Interviewer: The starting design is an antibody Fv against chloroplastic translation initiation factor IF-1.

The Fv: VH: QVQLVQSGAEVKKPGASVKVSCKASGYTLTNSYMHWVRQAPGQGLEWIGEFFTPIGVTNYNEKFKSKATMTVDTSTNTAYMELSSLRSEDTAVYYCASPPRGSPGNELHYWGQGTLVTVSS VL: DIQMTQSPSSLSASVGDRVTITCSASSSVRGLYWYQQKPGKAPKLLIYDASNLQSGVPSRFSGSGSGTDYTFTISSLQPEDIATYYCQQSSLYTSTFGQGTKVEIK

The target: MTIHKRIEFKGEVVECLSNAKFKVLLVNKVHVVATISGKIRRNNIRILVGDQVLVELSPYDLKKGRIVYRSRKNKKNN

The predicted pose of the binder on its target:
């Protein structure tokens, strides 16, 4: 059983790499390659370049992470 | 339940330093962002910077890089901001403020009560 | 640095009036927030992410916009809404407030 607390880094999506991967610039000025969490996928949340996100880093590879939250955007009124 | 309680008002002479404290309760600073904002009398809000506690990352407004130094003491759950080489134009109310835990944005939901720093001869 | 131009700098309106405040950025912004500040008090967050109403904030307050142009609206001005209102942009590394809009009852 792990006792490590998850650390969630603020980041900005700078590139969409593949269907499941994104290049994200983190608050500490490091780039990582991130996938999306199950929560993001289940809620049909689309991740786009420029999105503000929270990234949970892999404890085994600090260049890899998982997007766990995205800022909610305003729906356009028509 | 979350509260940010700041140290009391300070009166300083030009050239002095001041250290403002911001004690958090209702959450721990170990996984948080702490922001500092100032407001000179009759003026608008100015963002000073942010501190990301887990790894000590700081991002400063360029205007304040040589003026302000932000730190956090996790053992006392207290954030600090030190202002150096004080001038009369540094007279302002200084706020600590923090986004909600788990927010990817910088919406400042929690605010301290403010600390007036007065710089006069 | 992103410049935030808030307009108007002040306004005076009657109880029940619709009040509109705008914020324009010098380049596209990512996070946009609106605050209310009453004299002698810390700012209070009203709107986050341009249009999301903070919990406990009356529904007469709203926000809209994207890119560089953002609008804050009070649909029916109440006496307790006398305050100064600020927009705030944030990026990953920096944040900027607008200069504020003082709202008064005439």
């Amino acid at each position: 059983m792990t006792i490590h607390k998850r650390i969630e880094f603020k980041g900005e999506v700078v590139e969409c790499l593949s269907n499941a991967k994104f290049k994200v610039l983190l608050v500490n000025k490091v780039h990582v390659v991130a996938t999306i969490s199950g929560k993001i996928r289940r809620n049909n949340i689309r991740i786009l370049v420029g999105d503000q996100v929270l990234v949970e880093l892999s404890p085994y590879d600090l260049k890899k992470g998982r997007i766990v939250y995205r800022s909610r955007k305003n729906k356009k009124n028509n | 339940q979350v509260q940010l309680v700041q140290s009391g008002a300070e009166v300083k002479k030009p050239g002095a330093s001041v250290k403002v404290s911001c004690k958090a309760s209702g959450y721990t600073l170990t996984n948080s962002y702490m922001h500092w904002v100032r407001q000179a009398p009759g003026q608008g809000l100015e963002w000073i910077g942010e501190f990301f506690t887990p790894i000590g990352v700081t991002n400063y407004n360029e205007k304040f890089k040589s003026k302000a130094t932000m730190t956090v003491d996790t053992s006392t759950n207290t954030a600090y901001m030190e202002l150096s080489s004080l001038r009369s134009e540094d007279t302002a109310v200084y706020y600590c403020a923090s986004p909600p835990r788990g927010s990817p944005g910088n919406e400042l939901h929690y605010w301290g009560q403010g600390t007036l720093v007065t710089v006069s001869s | 640095d992103i410049q935030m131009t808030q307009s108007p700098s002040s306004l005076s309106a009657s109880v029940g009036d619709r009040v509109t405040i705008t914020c324009s950025a010098s380049s596209s912004v990512r996070g946009l927030y609106w605050y209310q500040q009453k004299p002698g008090k810390a700012p209070k967050l009203l709107i986050y992410d341009a249009s999301n109403l903070q919990s406990g904030v009356p529904s007469r307050f709203s926000g809209s916009g994207s890119g560089t142009d953002y609008t804050f609206t009070i649909s029916s001005l109440q006496p307790e809404d006398i305050a100064t209102y600020y927009c705030q942009q944030s990026s990953l590394y920096t944040s900027t407030f607008g200069q504020g809009t003082k709202v008064e009852i005439k």

How does it sit?

Designer: All structures and outcomes here are computed predictions, not measurements. H: and L: mark the binder's heavy and light chains, target residues have no prefix, and numbering runs sequentially along each chain.

The Fv lies mainly across the target's strands. K10 forms a salt bridge with H:E50 and hydrogen bonds with H:N106 and, through its backbone, H:Y33. H:F52 rests on F9 and V27, H:P104 on V53, L54 and S71, and L:L92 on K10, G11 and L25 through V27. L:R30 pairs with E12.

Interviewer: What does H:V57Y do?

Designer: H:V57, in CDR-H2, rests against N28. The replacement is predicted to impair binding, so valine stays. No reliable pose emerges, so contacts cannot explain it, though the ring may be too bulky.

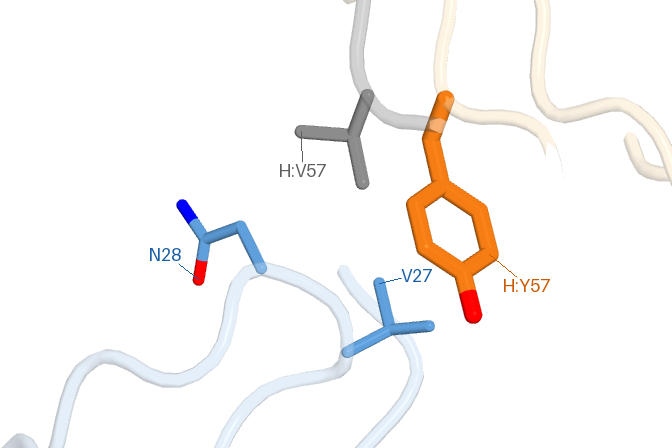
H:V57Y beside V27 and N28, with the old side chain gray, the new one orange and target residues blue. Dashes in these pictures mark polar contacts in a single prediction; only those that persist from model to model count as bonds in the text.

Interviewer: And H:G102R?

Designer: This CDR-H3 glycine only grazes E8, L54 and Y69. The design is predicted to bind more tightly and becomes the parent sequence, the basis for comparison. Arginine forms a salt bridge with E8, probably exploiting a charge that glycine leaves unpaired.

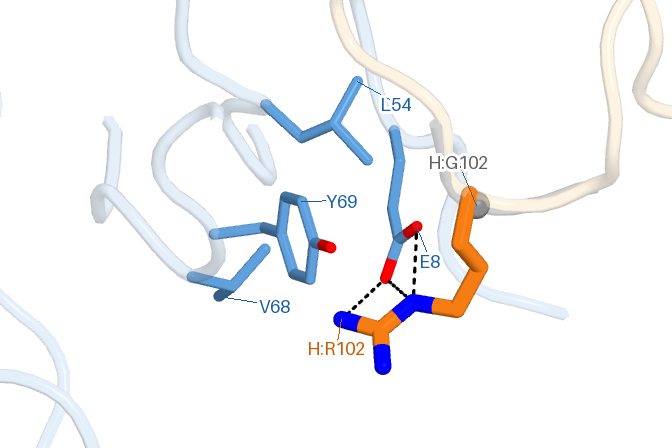
H:G102R with E8, L54, V68 and Y69.

Interviewer: What about L:G31L?

Designer: L:G31, in CDR-L1, brushes Q52. Predicted binding is about the same, so the parent sequence stands. Leucine packs against Q52, but L:R30 loses its salt bridge to E12 and L:N52 its hydrogen bond to the R72 backbone, which may cancel the gain.

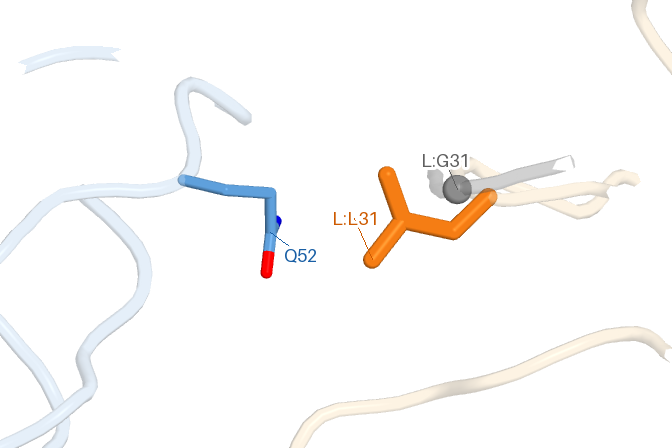
L:G31L beside Q52.

Interviewer: How do H:F52Y, H:R102G and H:P104V fare together?

Designer: H:F52 covers I7, F9 and V27, H:R102 pairs with E8, and H:P104 nestles among Q52, V53, L54, Y69 and S71. The combination is computed to be strongly unfavorable and is dropped. It has no dependable pose. Losing the salt bridge plausibly contributes, but the damage cannot be assigned to one replacement.

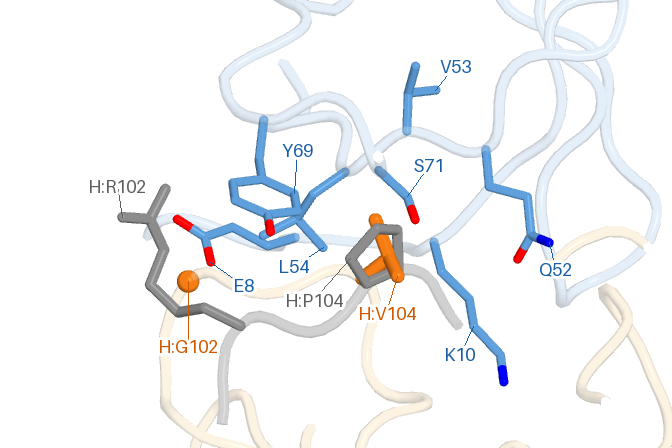
H:P104V and H:R102G with E8, K10, Q52, V53, L54, Y69 and S71.

Interviewer: What happens with L:Y93L?

Designer: This CDR-L3 tyrosine lies against L25, V27 and K29. Leucine is predicted to improve binding and joins the parent sequence. It keeps V27 and K29 but gives up L25, while neighboring L:L92 gains contact with E12. A smaller nonpolar side chain may let the loop settle better.

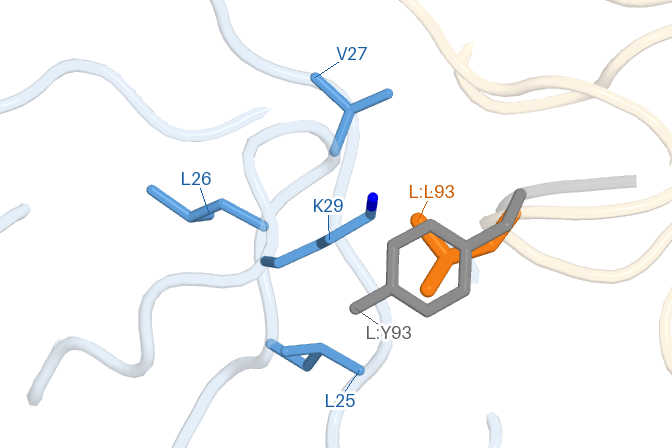
L:Y93L with L25, L26, V27 and K29.

Interviewer: And L:S91G, in the same loop?

Designer: The serine has no persistent target contact. Computed binding hardly changes, and the replacement is not kept. Glycine makes no lasting contact either, so there seems little to gain or lose.

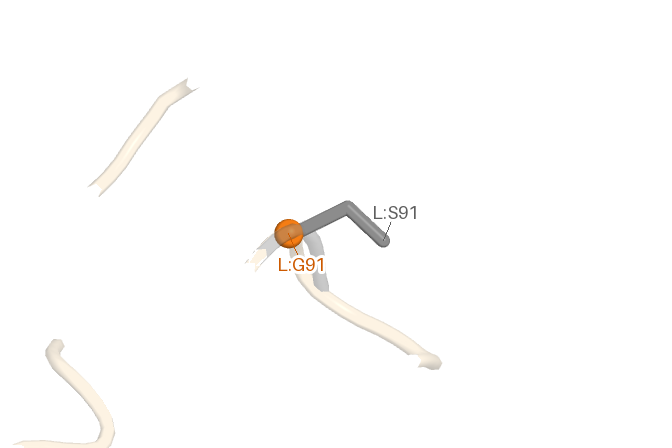
L:S91G, with no target residue near enough to draw.

Interviewer: What about combining L:G31L, L:N52G and L:S91G?

Designer: L:G31 grazes Q52, L:N52 in CDR-L2 brushes R72 and K75, and L:S91 has no steady partner. This design is predicted to bind more tightly, and all three enter the parent sequence.

L:L31 packs against Q52, while L:G52 skims N74 and L:G91 skims Q52. Elsewhere, H:R102 meets L54, H:E107 forms a salt bridge with R72, and framework residue L:Y48 leans on R72. The glycines may let the loops adjust. The other two replacements are each neutral in earlier designs, but L:N52G never appears alone, so either it or the combination could be responsible.

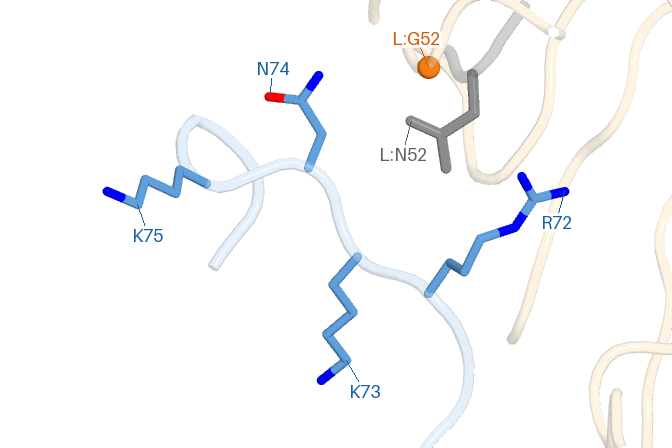
L:N52G with R72, K73, N74 and K75.

Interviewer: How does H:Y33R compare?

Designer: This CDR-H1 tyrosine lies on K10 and V27 and hydrogen bonds to the K10 backbone. With arginine, the design is predicted to bind more weakly, so tyrosine stays. Those contacts give way to a positive charge near K10, suggesting repulsion on top of lost packing.

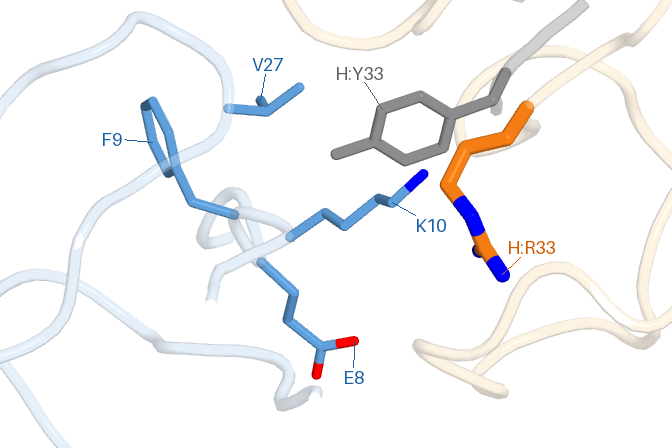
H:Y33R with E8, F9, K10 and V27.

Interviewer: And L:Q54Y?

Designer: L:Q54, in CDR-L2, hydrogen bonds to R72. Predicted binding is essentially unchanged, and glutamine remains. Tyrosine scarcely reaches R72 and the H:E107 salt bridge disappears, but a new hydrogen bond from L:Y48 to R72 may compensate.

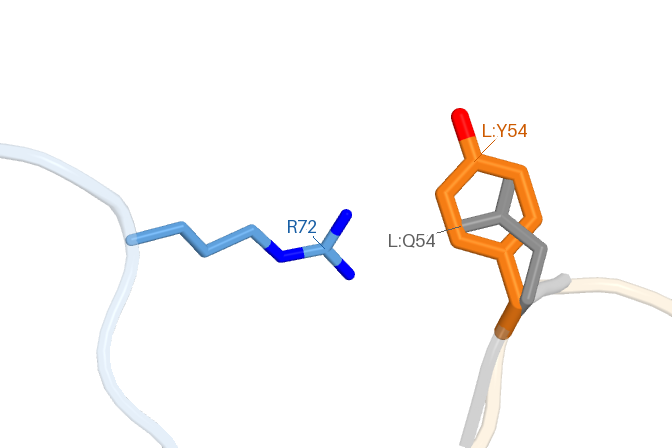
L:Q54Y beside R72.

Interviewer: What does L:S51E do?

Designer: This serine hydrogen bonds to N74. The replacement is computed to be roughly neutral and is left out. Glutamate rests on N74 and bonds to the K75 backbone, perhaps offset by R72 losing its links to H:E107 and L:Q54.

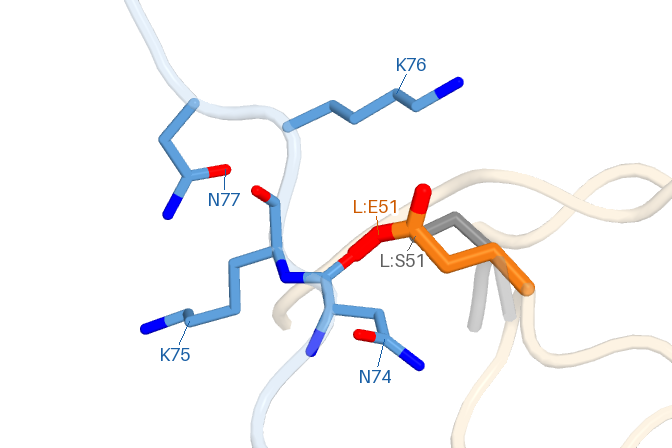
L:S51E with N74, K75, K76 and N77.

Interviewer: What about H:R102G, H:P104I and H:E107P together?

Designer: In CDR-H3, H:R102 engages E8 and L54, H:P104 fills the patch around V53 and Y69, and H:E107 pairs with R72. The design is predicted to bind far more weakly and is discarded. It cannot be placed reliably. Removing these charges and relocating a proline may disrupt both pairing and loop shape, though the effects are not separable.

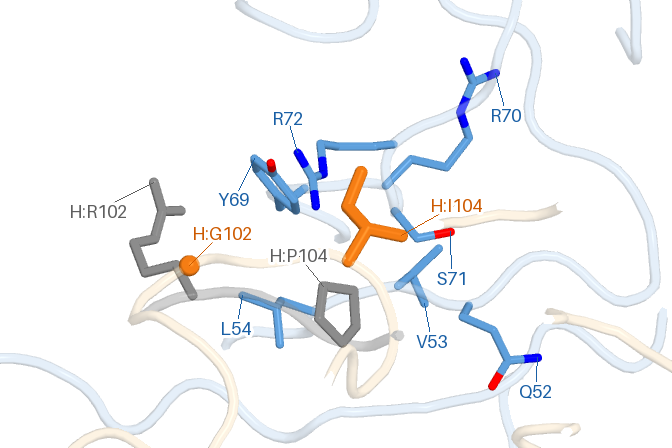
H:P104I and H:R102G laid onto the parent sequence's pose, with Q52 through L54 and Y69 through R72.

Interviewer: And H:N59R?

Designer: This CDR-H2 asparagine hydrogen bonds to the V27 backbone. Predicted binding stays level, so asparagine is retained. Arginine keeps that bond and packs against V27 and K29, but H:Y33 and H:F52 lose contact with V27, apparently an even trade.

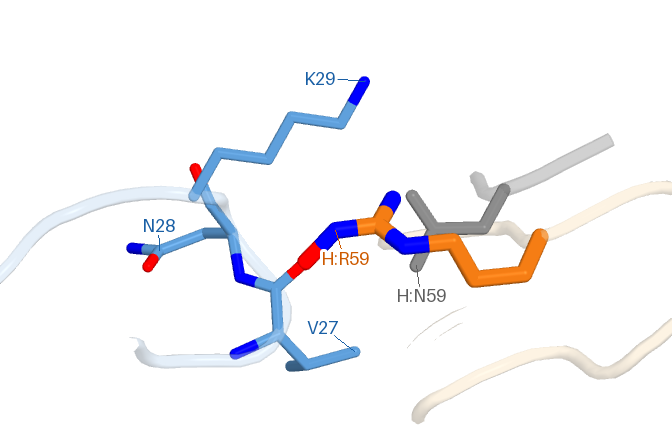
H:N59R with V27, N28 and K29.

Interviewer: How does H:P54V fare?

Designer: The proline rests on I7. Little change in binding is predicted, and the parent sequence stands. Valine only grazes I7, and H:F52 loses it too, suggesting that I7 matters little or that new contacts at R70 and N74 compensate.

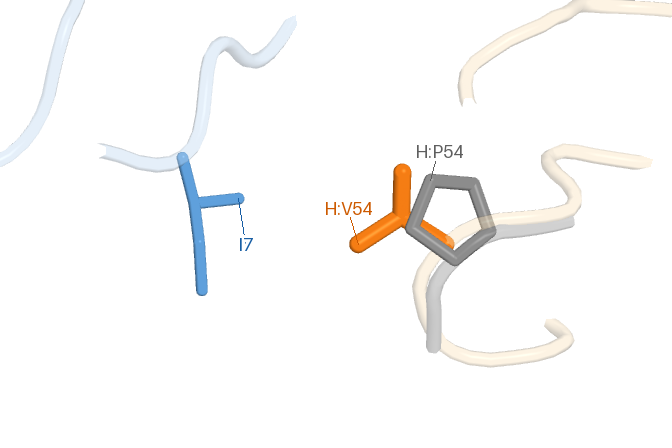
H:P54V beside I7.

Interviewer: What comes of H:V57I, H:P104V and L:L93Y?

Designer: H:V57 touches N28, H:P104 spans K10 and the patch around V53, and L:L93 meets V27 and K29. The set is computed to be unfavorable and is not adopted. H:I57 keeps N28, H:V104 loses K10 and L54, and L:Y93 adds L25 and a hydrogen bond to the L26 backbone. Undoing the earlier leucine gain and loosening the CDR-H3 fit could both contribute.

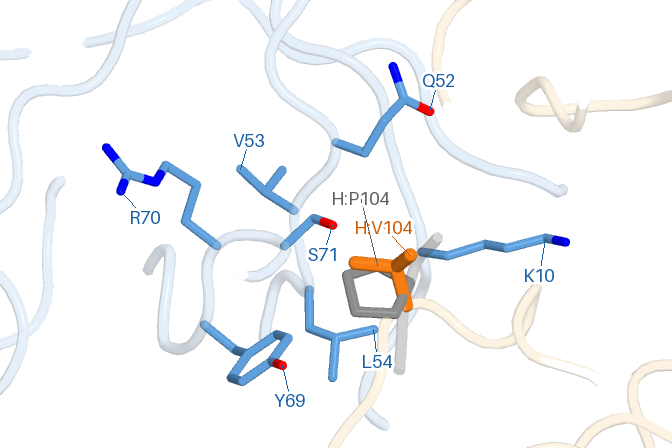
H:P104V with K10, Q52 through L54 and Y69 through S71.

Interviewer: And H:N59H?

Designer: Again the asparagine starts out bonded to the V27 backbone. Histidine is predicted to bind about equally well and is not carried forward. It preserves the bond and packs against V27, while H:Y33 loses V27 and its bond to the K10 backbone. As with arginine, extra bulk seems to cost a neighbor its contacts.

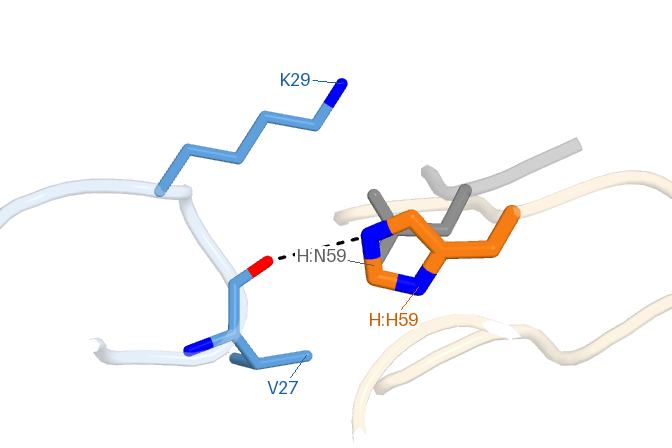
H:N59H with V27 and K29.

Interviewer: What about L:L92Y?

Designer: The leucine spans K10 through E12 and L25 through V27. Computed binding is much the same, so leucine stays. Tyrosine retains E12, L25 and L26, and a hydrogen bond to the L26 backbone may make up for the lost packing.

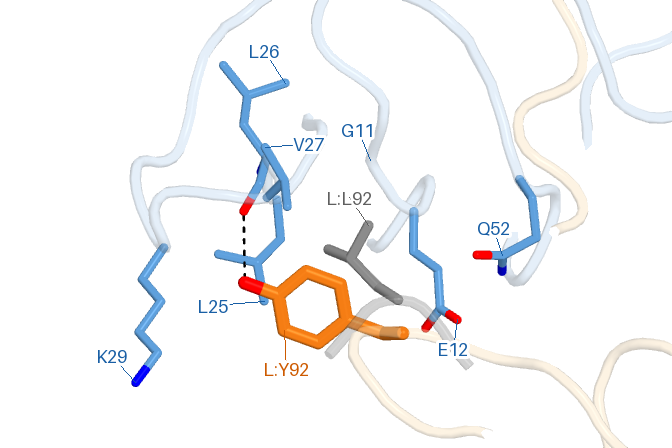
L:L92Y with G11, E12, L25 through V27, K29 and Q52.

Interviewer: Which design is best overall?

Designer: The one carrying H:G102R, L:G31L, L:N52G, L:S91G and L:Y93L. It is predicted to bind far more tightly than the start, with moderate confidence in the modelled interface.

Its sequence: VH: QVQLVQSGAEVKKPGASVKVSCKASGYTLTNSYMHWVRQAPGQGLEWIGEFFTPIGVTNYNEKFKSKATMTVDTSTNTAYMELSSLRSEDTAVYYCASPPRRSPGNELHYWGQGTLVTVSS VL: DIQMTQSPSSLSASVGDRVTITCSASSSVRLLYWYQQKPGKAPKLLIYDASGLQSGVPSRFSGSGSGTDYTFTISSLQPEDIATYYCQQSGLLTSTFGQGTKVEIK

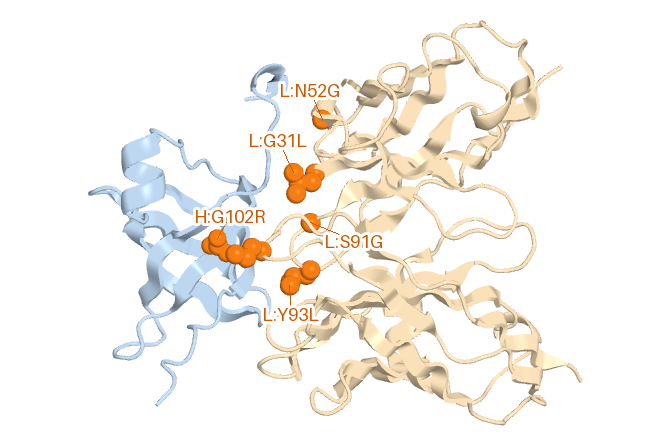
The final complex, with the target pale blue, the binder pale orange and side chains that differ from the start as orange spheres.

Interviewer: What does this target want from a binder?

Designer: The predictions favor complementary charges around a snug, largely nonpolar center. The clearest support is for arginine at H:102 facing E8, leucine over tyrosine at L:93 against V27 and K29, and tyrosine over arginine at H:33 beside K10. The favored model also pairs H:E50 with K10, H:E107 with R72 and L:R30 with E12, and packs H:F52, H:P104 and L:L92 onto the strands, though none is shown to be individually essential. Leucine at L:31 and glycines at L:52 and L:91 are supported only as a group.

The predictions argue against positive charge at H:33, tyrosine at H:57, and stripping CDR-H3 of its salt bridges together with H:P104. Larger side chains at H:59 or L:92 bring no predicted gain, apparently because they only exchange one contact for another.